The binder covers a mostly helical surface of a DUF86 domain-containing protein from Pseudomonadota: a hydrophobic patch bordered by arginines and aspartates. It is a nanobody, and reaches this surface mainly through CDR3, with help from CDR2.

Target sequence: MSAPRLPDYLEHMAQAASDACTFVDGLDKAAFLSDRRTQQAVVMSLIILGEAATKVMDAHPDFAQAHSAVPWRGMRGMRNRIAHGYFDINLDVVWDTVQIALPELLRQLPVLCRAVQIGSGQDDLPGAASG

Starting nanobody: QVQLVESGGGLVQAGGSLRLSCAASGRTSSIYAMGWFRQAPGKEREFVAAILKRPGSTYYADSVKGRFTISRDNAKNTVYLQMNSLKPEDTAVYYCAAANNYWLLDAAEAYDYWGQGTQVTVSS

Here is the predicted structure of the unmutated complex.
Amino acid sequence: MSAPRLPDYLEHMAQAASDACTFVDGLDKAAFLSDRRTQQAVVMSLIILGEAATKVMDAHPDFAQAHSAVPWRGMRGMRNRIAHGYFDINLDVVWDTVQIALPELLRQLPVLCRAVQIGSGQDDLPGAASG
Amino acid sequence: QVQLVESGGGLVQAGGSLRLSCAASGRTSSIYAMGWFRQAPGKEREFVAAILKRPGSTYYADSVKGRFTISRDNAKNTVYLQMNSLKPEDTAVYYCAAANNYWLLDAAEAYDYWGQGTQVTVSS
């Protein structure tokens, strides 16, 4: 079995966050709150995001710790909450997550992707890998 | 580091009112949200209310909507929970919490800092 790939998880996070933002593009909050199809699409994107973030936390805990400004626990908690308490989902909180938290995450992810490329695929210094 | 201190708990008869306060101190500039949770003996901790620092949006559990109001005094770094029309089922330890993110404001996992709790008891 191939080892979990950190770049793949980060790409899944970026795609899910971007999708959720796209799905609400052009809507105001009132429109979102009355649009069940869009609500379900956004909720699914948040589940995917939380699953990918959980895999980073589980398989690459040192990486998650090194980038603690990213809300890893919050994203895992979102997946867990949706899976456990689907009927209790607070759509006002979902709306604000998409409007406030996801754009911030999307600004953070390119930095993480660069860190992965430098640390995993481009280590050619003799002393850097011998730690 | 952020420290949270709750006050205002106590014993009140059903139908009465209480106002809880939570003063935040320390590195408070990084706090984006504050909220209240409660836990009755033998039950899971449950969300009560939350407020964002900016733009000031508020969120409530369905069980308290219309009865509880969360508010914030940014100058004092203090959050209040005005609890009106109290019922025996509101009896619990109430915890203040603060988060340095906007995620999952209705879930305890999102909150980075917690107070020690204040007891609210509503007698019938």

Numbering runs sequentially along each chain and follows no antibody scheme. Both the structures and the effects on binding are computational predictions, not measured by experiment. Each round mutates the reference, meaning the best design so far.

## Round 1: S57I and D112F

The binder's S57 grazes target D96, while its D112 forms a salt bridge with target R73. Carrying S57I and D112F, the nanobody is predicted to be a weaker binder than the reference. The variant has no reliable pose. Losing the charge pair is a plausible cost, though I can't separate it from the change at 57.

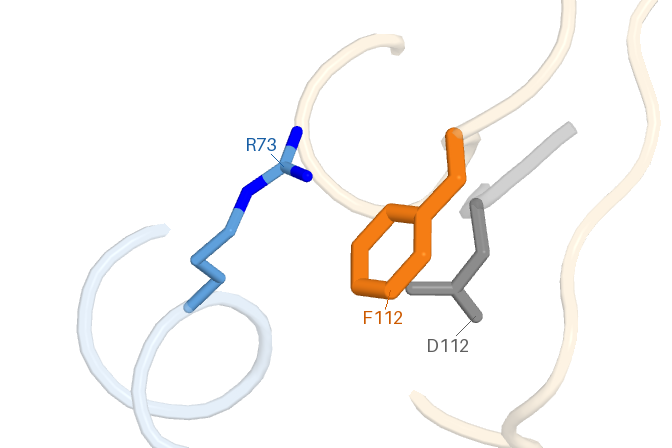
D112F beside target R73, with the old side chain gray, the new one orange and target residues blue. Throughout, dashed lines are the polar contacts of just the one model drawn; some don't hold up in repeat predictions, and the text doesn't count them.

## Round 2: N101Y and D106E

In the starting design, N101 rests on target P71, and D106 pairs with target R81 while touching V93. I'd call N101Y with D106E about neutral for predicted binding, so neither is kept. Y101 only brushes target A69 and P71. The longer E106 trades the salt bridge for a hydrogen bond and packing with target N90, so gains and losses may cancel.

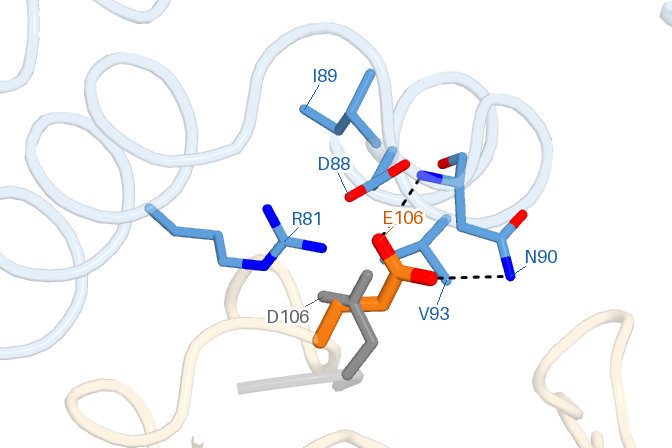
D106E among target R81, N90 and V93.

## Round 3: Y59T and Y102W

The binder's Y59 lies against target D92, V93 and D96, hydrogen-bonding to the last, and its Y102 contacts target I100. Once Y59T and Y102W are introduced, the modeled interaction weakens. No dependable pose emerges, but threonine is probably too short to replace the ring and hydroxyl at 59.

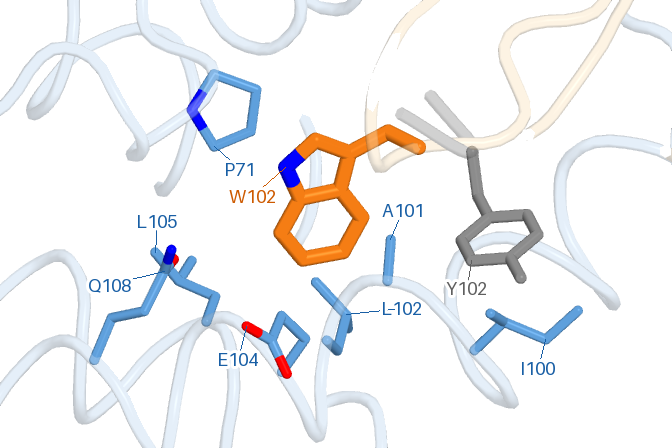
Y102W near target P71, I100 and A101, with the variant laid onto the reference pose.

## Round 4: Y102F and L104M

Y102 again starts against target I100, and the binder's L104 sits on target G77 and M78. Carrying Y102F and L104M, the modeled complex appears more stable than the reference, and this variant takes its place.

F102 spreads across target D96, T97 and I100, while M104 reaches target M78, V93 and V94. The binder's D106 and A107 also settle against target R81. Shedding a hydroxyl and adding a flexible, unbranched side chain may seat the loop better on the nonpolar surface, though neither mutation can be credited alone.

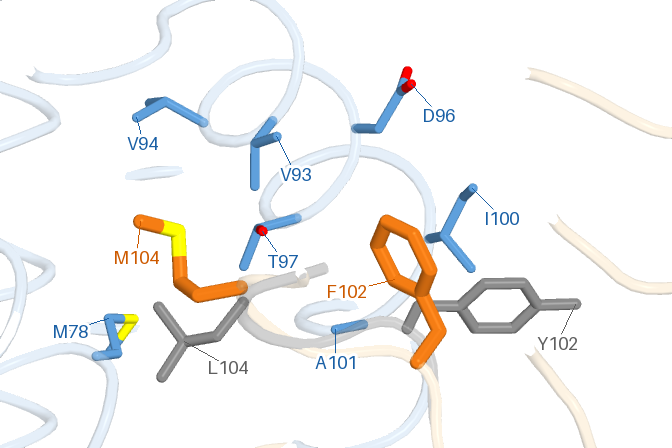
L104M and Y102F with target M78, V93, V94, D96, T97 and I100.

## Round 5: M104L and D106T

M104L restores leucine where methionine meets target M78, V93 and V94, and D106T removes the acid paired with target R81. Given both, predicted binding drops sharply. There is no trustworthy pose, but I suspect the loop suffers from losing nonpolar reach and a salt bridge together.

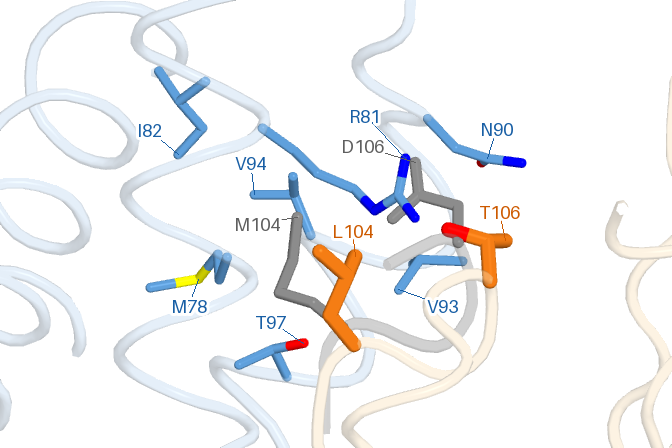
M104L and D106T near target M78, R81, V93 and V94.

## Round 6: M104Y and E109W

M104 occupies that same nonpolar patch. In this reference, E109 forms a salt bridge with target R76 and backbone-mediated hydrogen bonds with target R73 and G77. Carrying M104Y and E109W, the nanobody is expected to bind more weakly than the reference.

Y104 reaches target R81, I89 and the backbone of N90 but leaves V94. W109 lies along target G74, G77, M78 and R81 without the glutamate's polar bonds. The binder's D106 and A107 lose their packing against R81, suggesting that the large rings displace their neighbors.

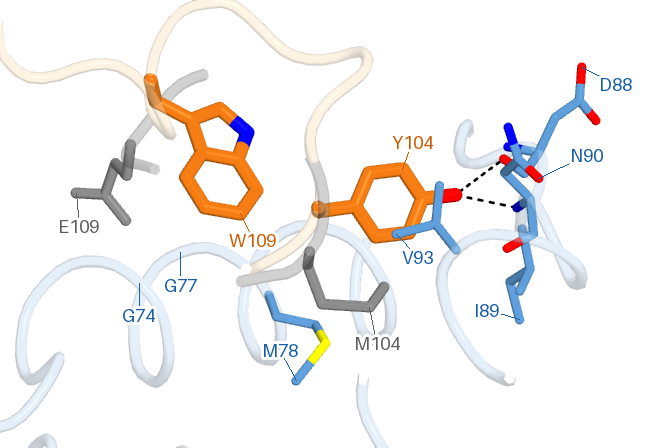
M104Y and E109W with target G74, G77, M78, I89 and N90.

## Round 7: W103H and D106L

The binder's W103 nestles among target residues including L49, P71, M75, M78 and L102, and its D106 holds target R81. I'd call W103H with D106L a heavy loser for predicted binding. The variant can't be placed with confidence. The chemistry looks mismatched at both sites, with a small polar ring in a greasy pocket and a hydrocarbon facing arginine.

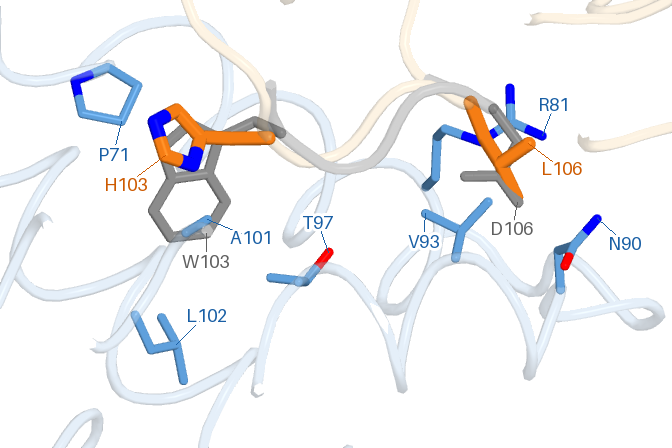
W103H and D106L near target P71, R81, V93 and L102.

## Round 8: F102Y and L105F

F102 covers target D96, T97 and I100, whereas the binder's L105 only skims target V93. Once F102Y and L105F are introduced, the computed interaction weakens. Y102 touches target I100 and A101 but gives up D96 and T97, and F105 still only skims V93. This fits the idea that the hydroxyl shifts the ring at 102, without proving it.

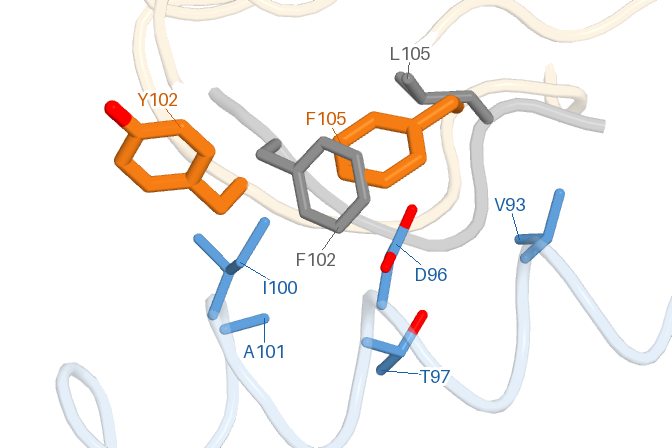
F102Y and L105F beside target V93, D96, T97, I100 and A101.

## Round 9: A110Q and D112Y

The binder's A110 makes marginal contact with target G74, and its D112 pairs with target R73. Carrying A110Q and D112Y, the predicted complex appears less stable than the reference. Its geometry is uncertain, but as in round 1, an aromatic ring replaces the charge that complemented R73.

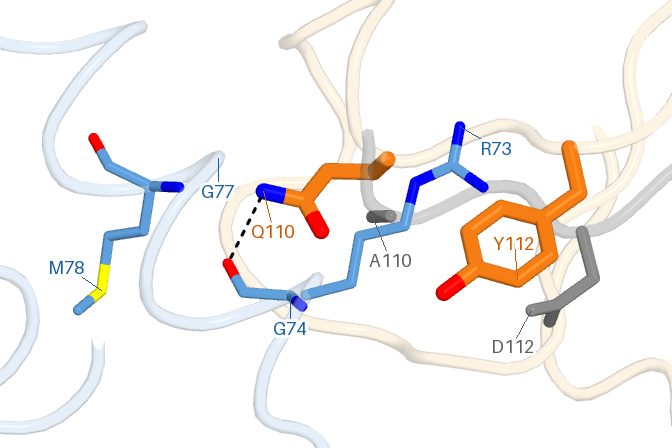
A110Q and D112Y with target R73, G74, G77 and M78.

## Round 10: Y59F and L105I

Y59F removes the hydroxyl from the tyrosine bonded to target D96, and L105I reshapes a side chain just within reach of target V93. Given these mutations, modeled binding drops. F59 keeps its packing but loses the hydrogen bond. I105 now rests on V93, while the binder's D106 and A107 lose packing on target R81 and G77, respectively. The added contact apparently fails to repay these losses.

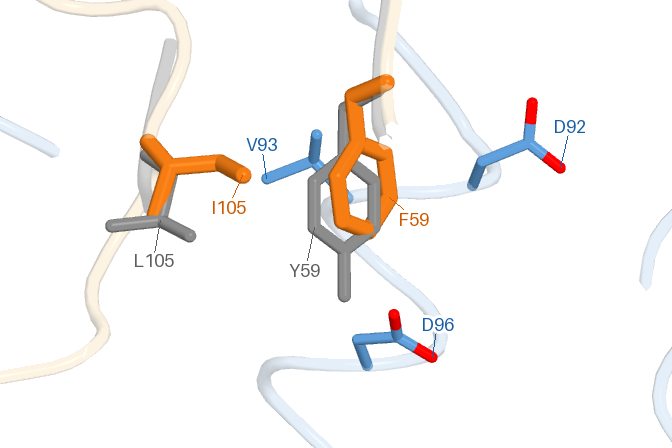
Y59F and L105I beside target D92, V93 and D96.

## Round 11: F102L and D112Q

F102L replaces the ring lying over target D96, T97 and I100, and D112Q neutralizes the partner of target R73. Carrying both, the nanobody is predicted to be a far weaker binder than the reference. Without a credible pose, I can only infer that leucine covers the helix less well, that an amide substitutes poorly for a charge, or both.

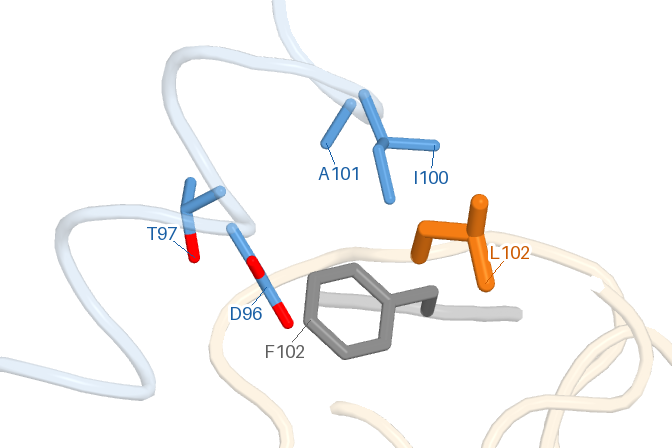
F102L near target D96, T97, I100 and A101.

## Round 12: F102D and D112Y

The same ring and salt-bridging acid now become aspartate and tyrosine. I'd call F102D with D112Y a loser for predicted binding. The contacts are again unresolved. Besides the lost pairing with target R73, a carboxylate at 102 would probably sit uncomfortably near target D96 and I100.

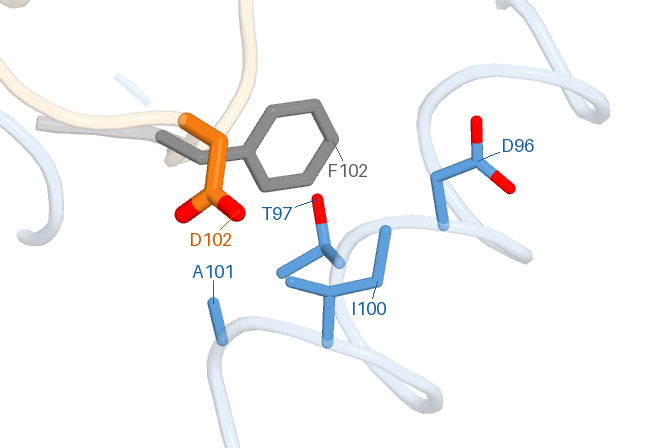
F102D near target D96, T97, I100 and A101.

## Round 13: F102W and Y111R

F102W enlarges the ring on target D96, T97 and I100, while Y111R changes a residue that merely brushes target R73. Once they are introduced, the modeled interaction weakens. W102 shifts to target V93, T97 and A101, and R111 hydrogen-bonds to R73 through its backbone. The indole may fit less well, or the added positive charge may be unwelcome beside an arginine.

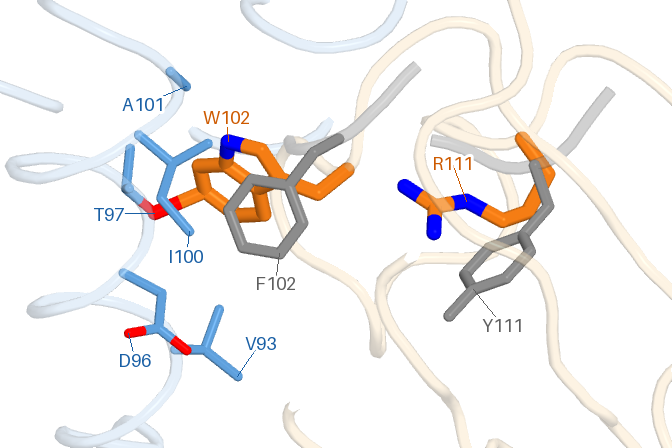
F102W and Y111R, with target V93, D96, T97, I100 and A101.

## Round 14: E109G and D112E

The binder's E109 engages target R73, R76 and G77, and its D112 bridges to R73. Carrying E109G and D112E, the computed complex appears less stable than the reference. G109 hardly touches the target, and E112 loses the salt bridge despite keeping its charge. Glycine may loosen the loop, and the acid's length at 112 may matter too.

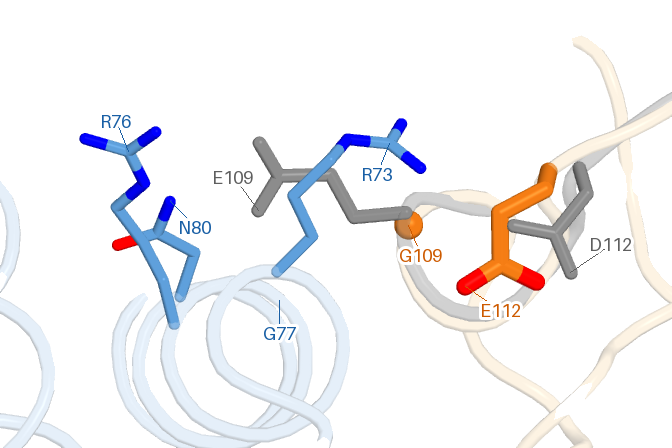
E109G and D112E with target R73, R76 and G77.

## Round 15: N101K and W103F

In the reference, still the round 4 design, N101 lightly touches target P71, and W103 fills the pocket around target L49, M75 and M78. Given N101K and W103F, predicted binding rises, and both are carried forward.

K101 runs along target A69, V70 and P71 and hydrogen-bonds to the backbone of S68. F103 keeps nearly all the pocket contacts, and the backbone of the binder's M104 gains a hydrogen bond to target T97. Lysine's reach, a closer seat for the smaller ring, or both could explain the gain.

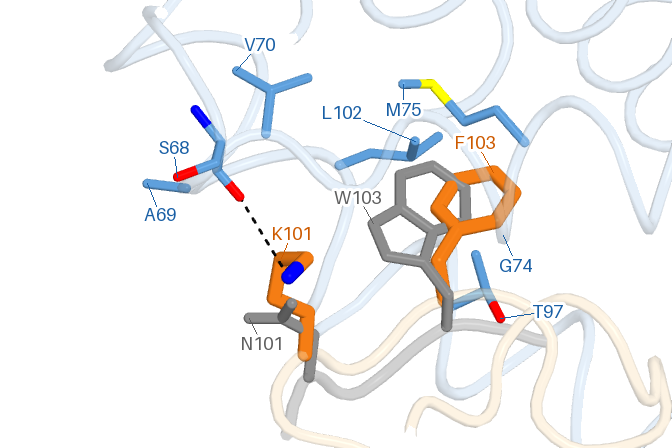
W103F and N101K with target S68, A69, V70, M75 and T97.

## Round 16: S57T and E109P

S57 grazes target D96. The binder's E109 pairs with target R76, bonds to and rests on target G77, and hydrogen-bonds to target R73 through its own backbone. Carrying S57T and E109P, the nanobody is predicted to be a far stronger binder, and it becomes the reference.

T57 still only grazes D96. P109 keeps the R73 bond and G77 packing but gives up the salt bridge and the bond to G77. The contacts don't explain so large a gain. Proline may stiffen the loop in its bound shape, though T57 could contribute.

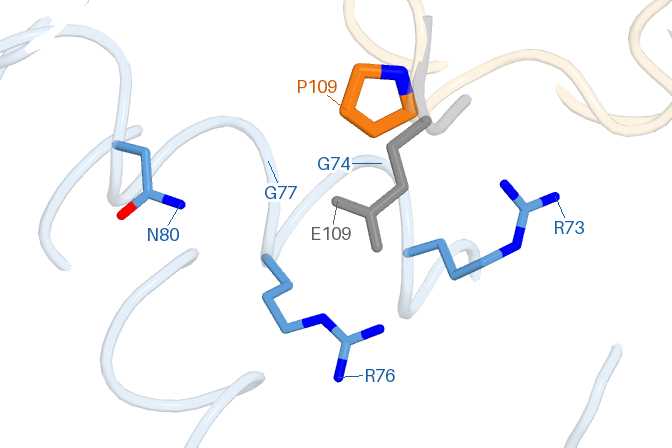
E109P beside target R73, G74, R76 and G77.

## Round 17: Y59F and Y111K

The binder's Y59 still hydrogen-bonds to target D96, and the backbone of its Y111 now bonds to target R73. I'd call Y59F with Y111K a major loser for predicted binding. No reliable pose is available, but the pair repeats two suspected liabilities: a missing hydroxyl at 59 and a positive charge near R73.

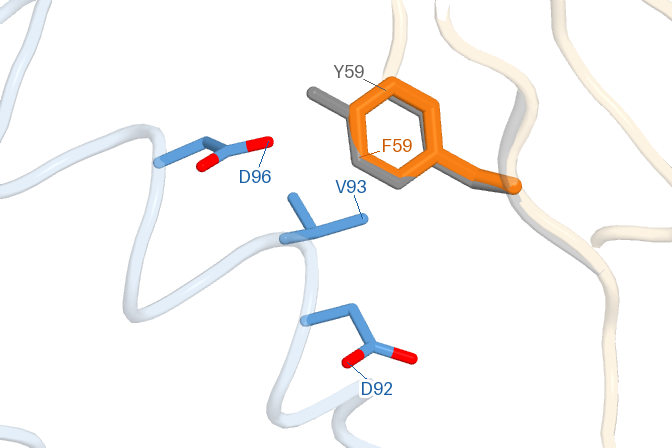
Y59F near target D92, V93 and D96, with the variant laid onto the reference pose.

## The resulting design

The best design is that of round 16, carrying S57T, N101K, Y102F, W103F, L104M and E109P. It is predicted to bind far better than the start. Its confidently modeled interface also involves the framework, with the Y60 backbone bonded to target N90 and K65 paired with target D92.

Final nanobody: QVQLVESGGGLVQAGGSLRLSCAASGRTSSIYAMGWFRQAPGKEREFVAAILKRPGTTYYADSVKGRFTISRDNAKNTVYLQMNSLKPEDTAVYYCAAANKFFMLDAAPAYDYWGQGTQVTVSS

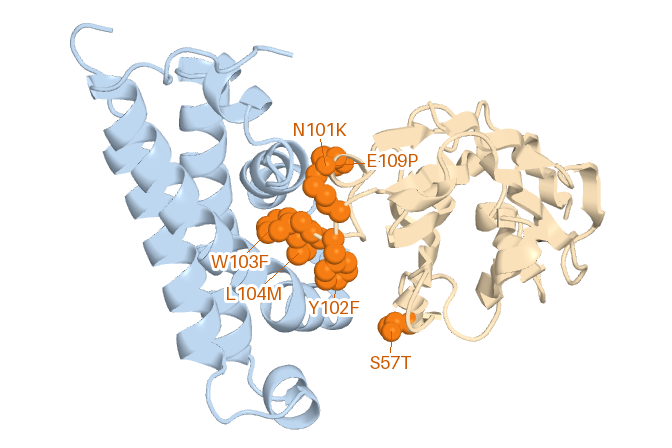
The whole final complex, with the target pale blue, the binder pale orange and side chains that differ from the start as orange spheres.

## What this target wants

The predictions favor a hydrophobic center in CDR3: phenylalanine at 102 across target D96, T97 and I100, a nonpolar aromatic at 103 in the pocket around target L49 and M75, and methionine at 104 reaching target V93 and V94. On either side, they favor lysine at 101 along the target's S68 to P71 loop and proline at 109 over target G77.

Around that center, they favor retaining the binder's polar anchors: Y59 for target D96, D112 for target R73, and an acid at 106 near target R81 and N90. Designs fare worse when they lose these anchors, put a positive charge at 111, or replace F102 with a larger, smaller or more polar side chain. Histidine at 103, tyrosine at 104, and glycine or tryptophan at 109 also appear only in poorer designs. Because every round changes two residues, each single-position preference remains an inference.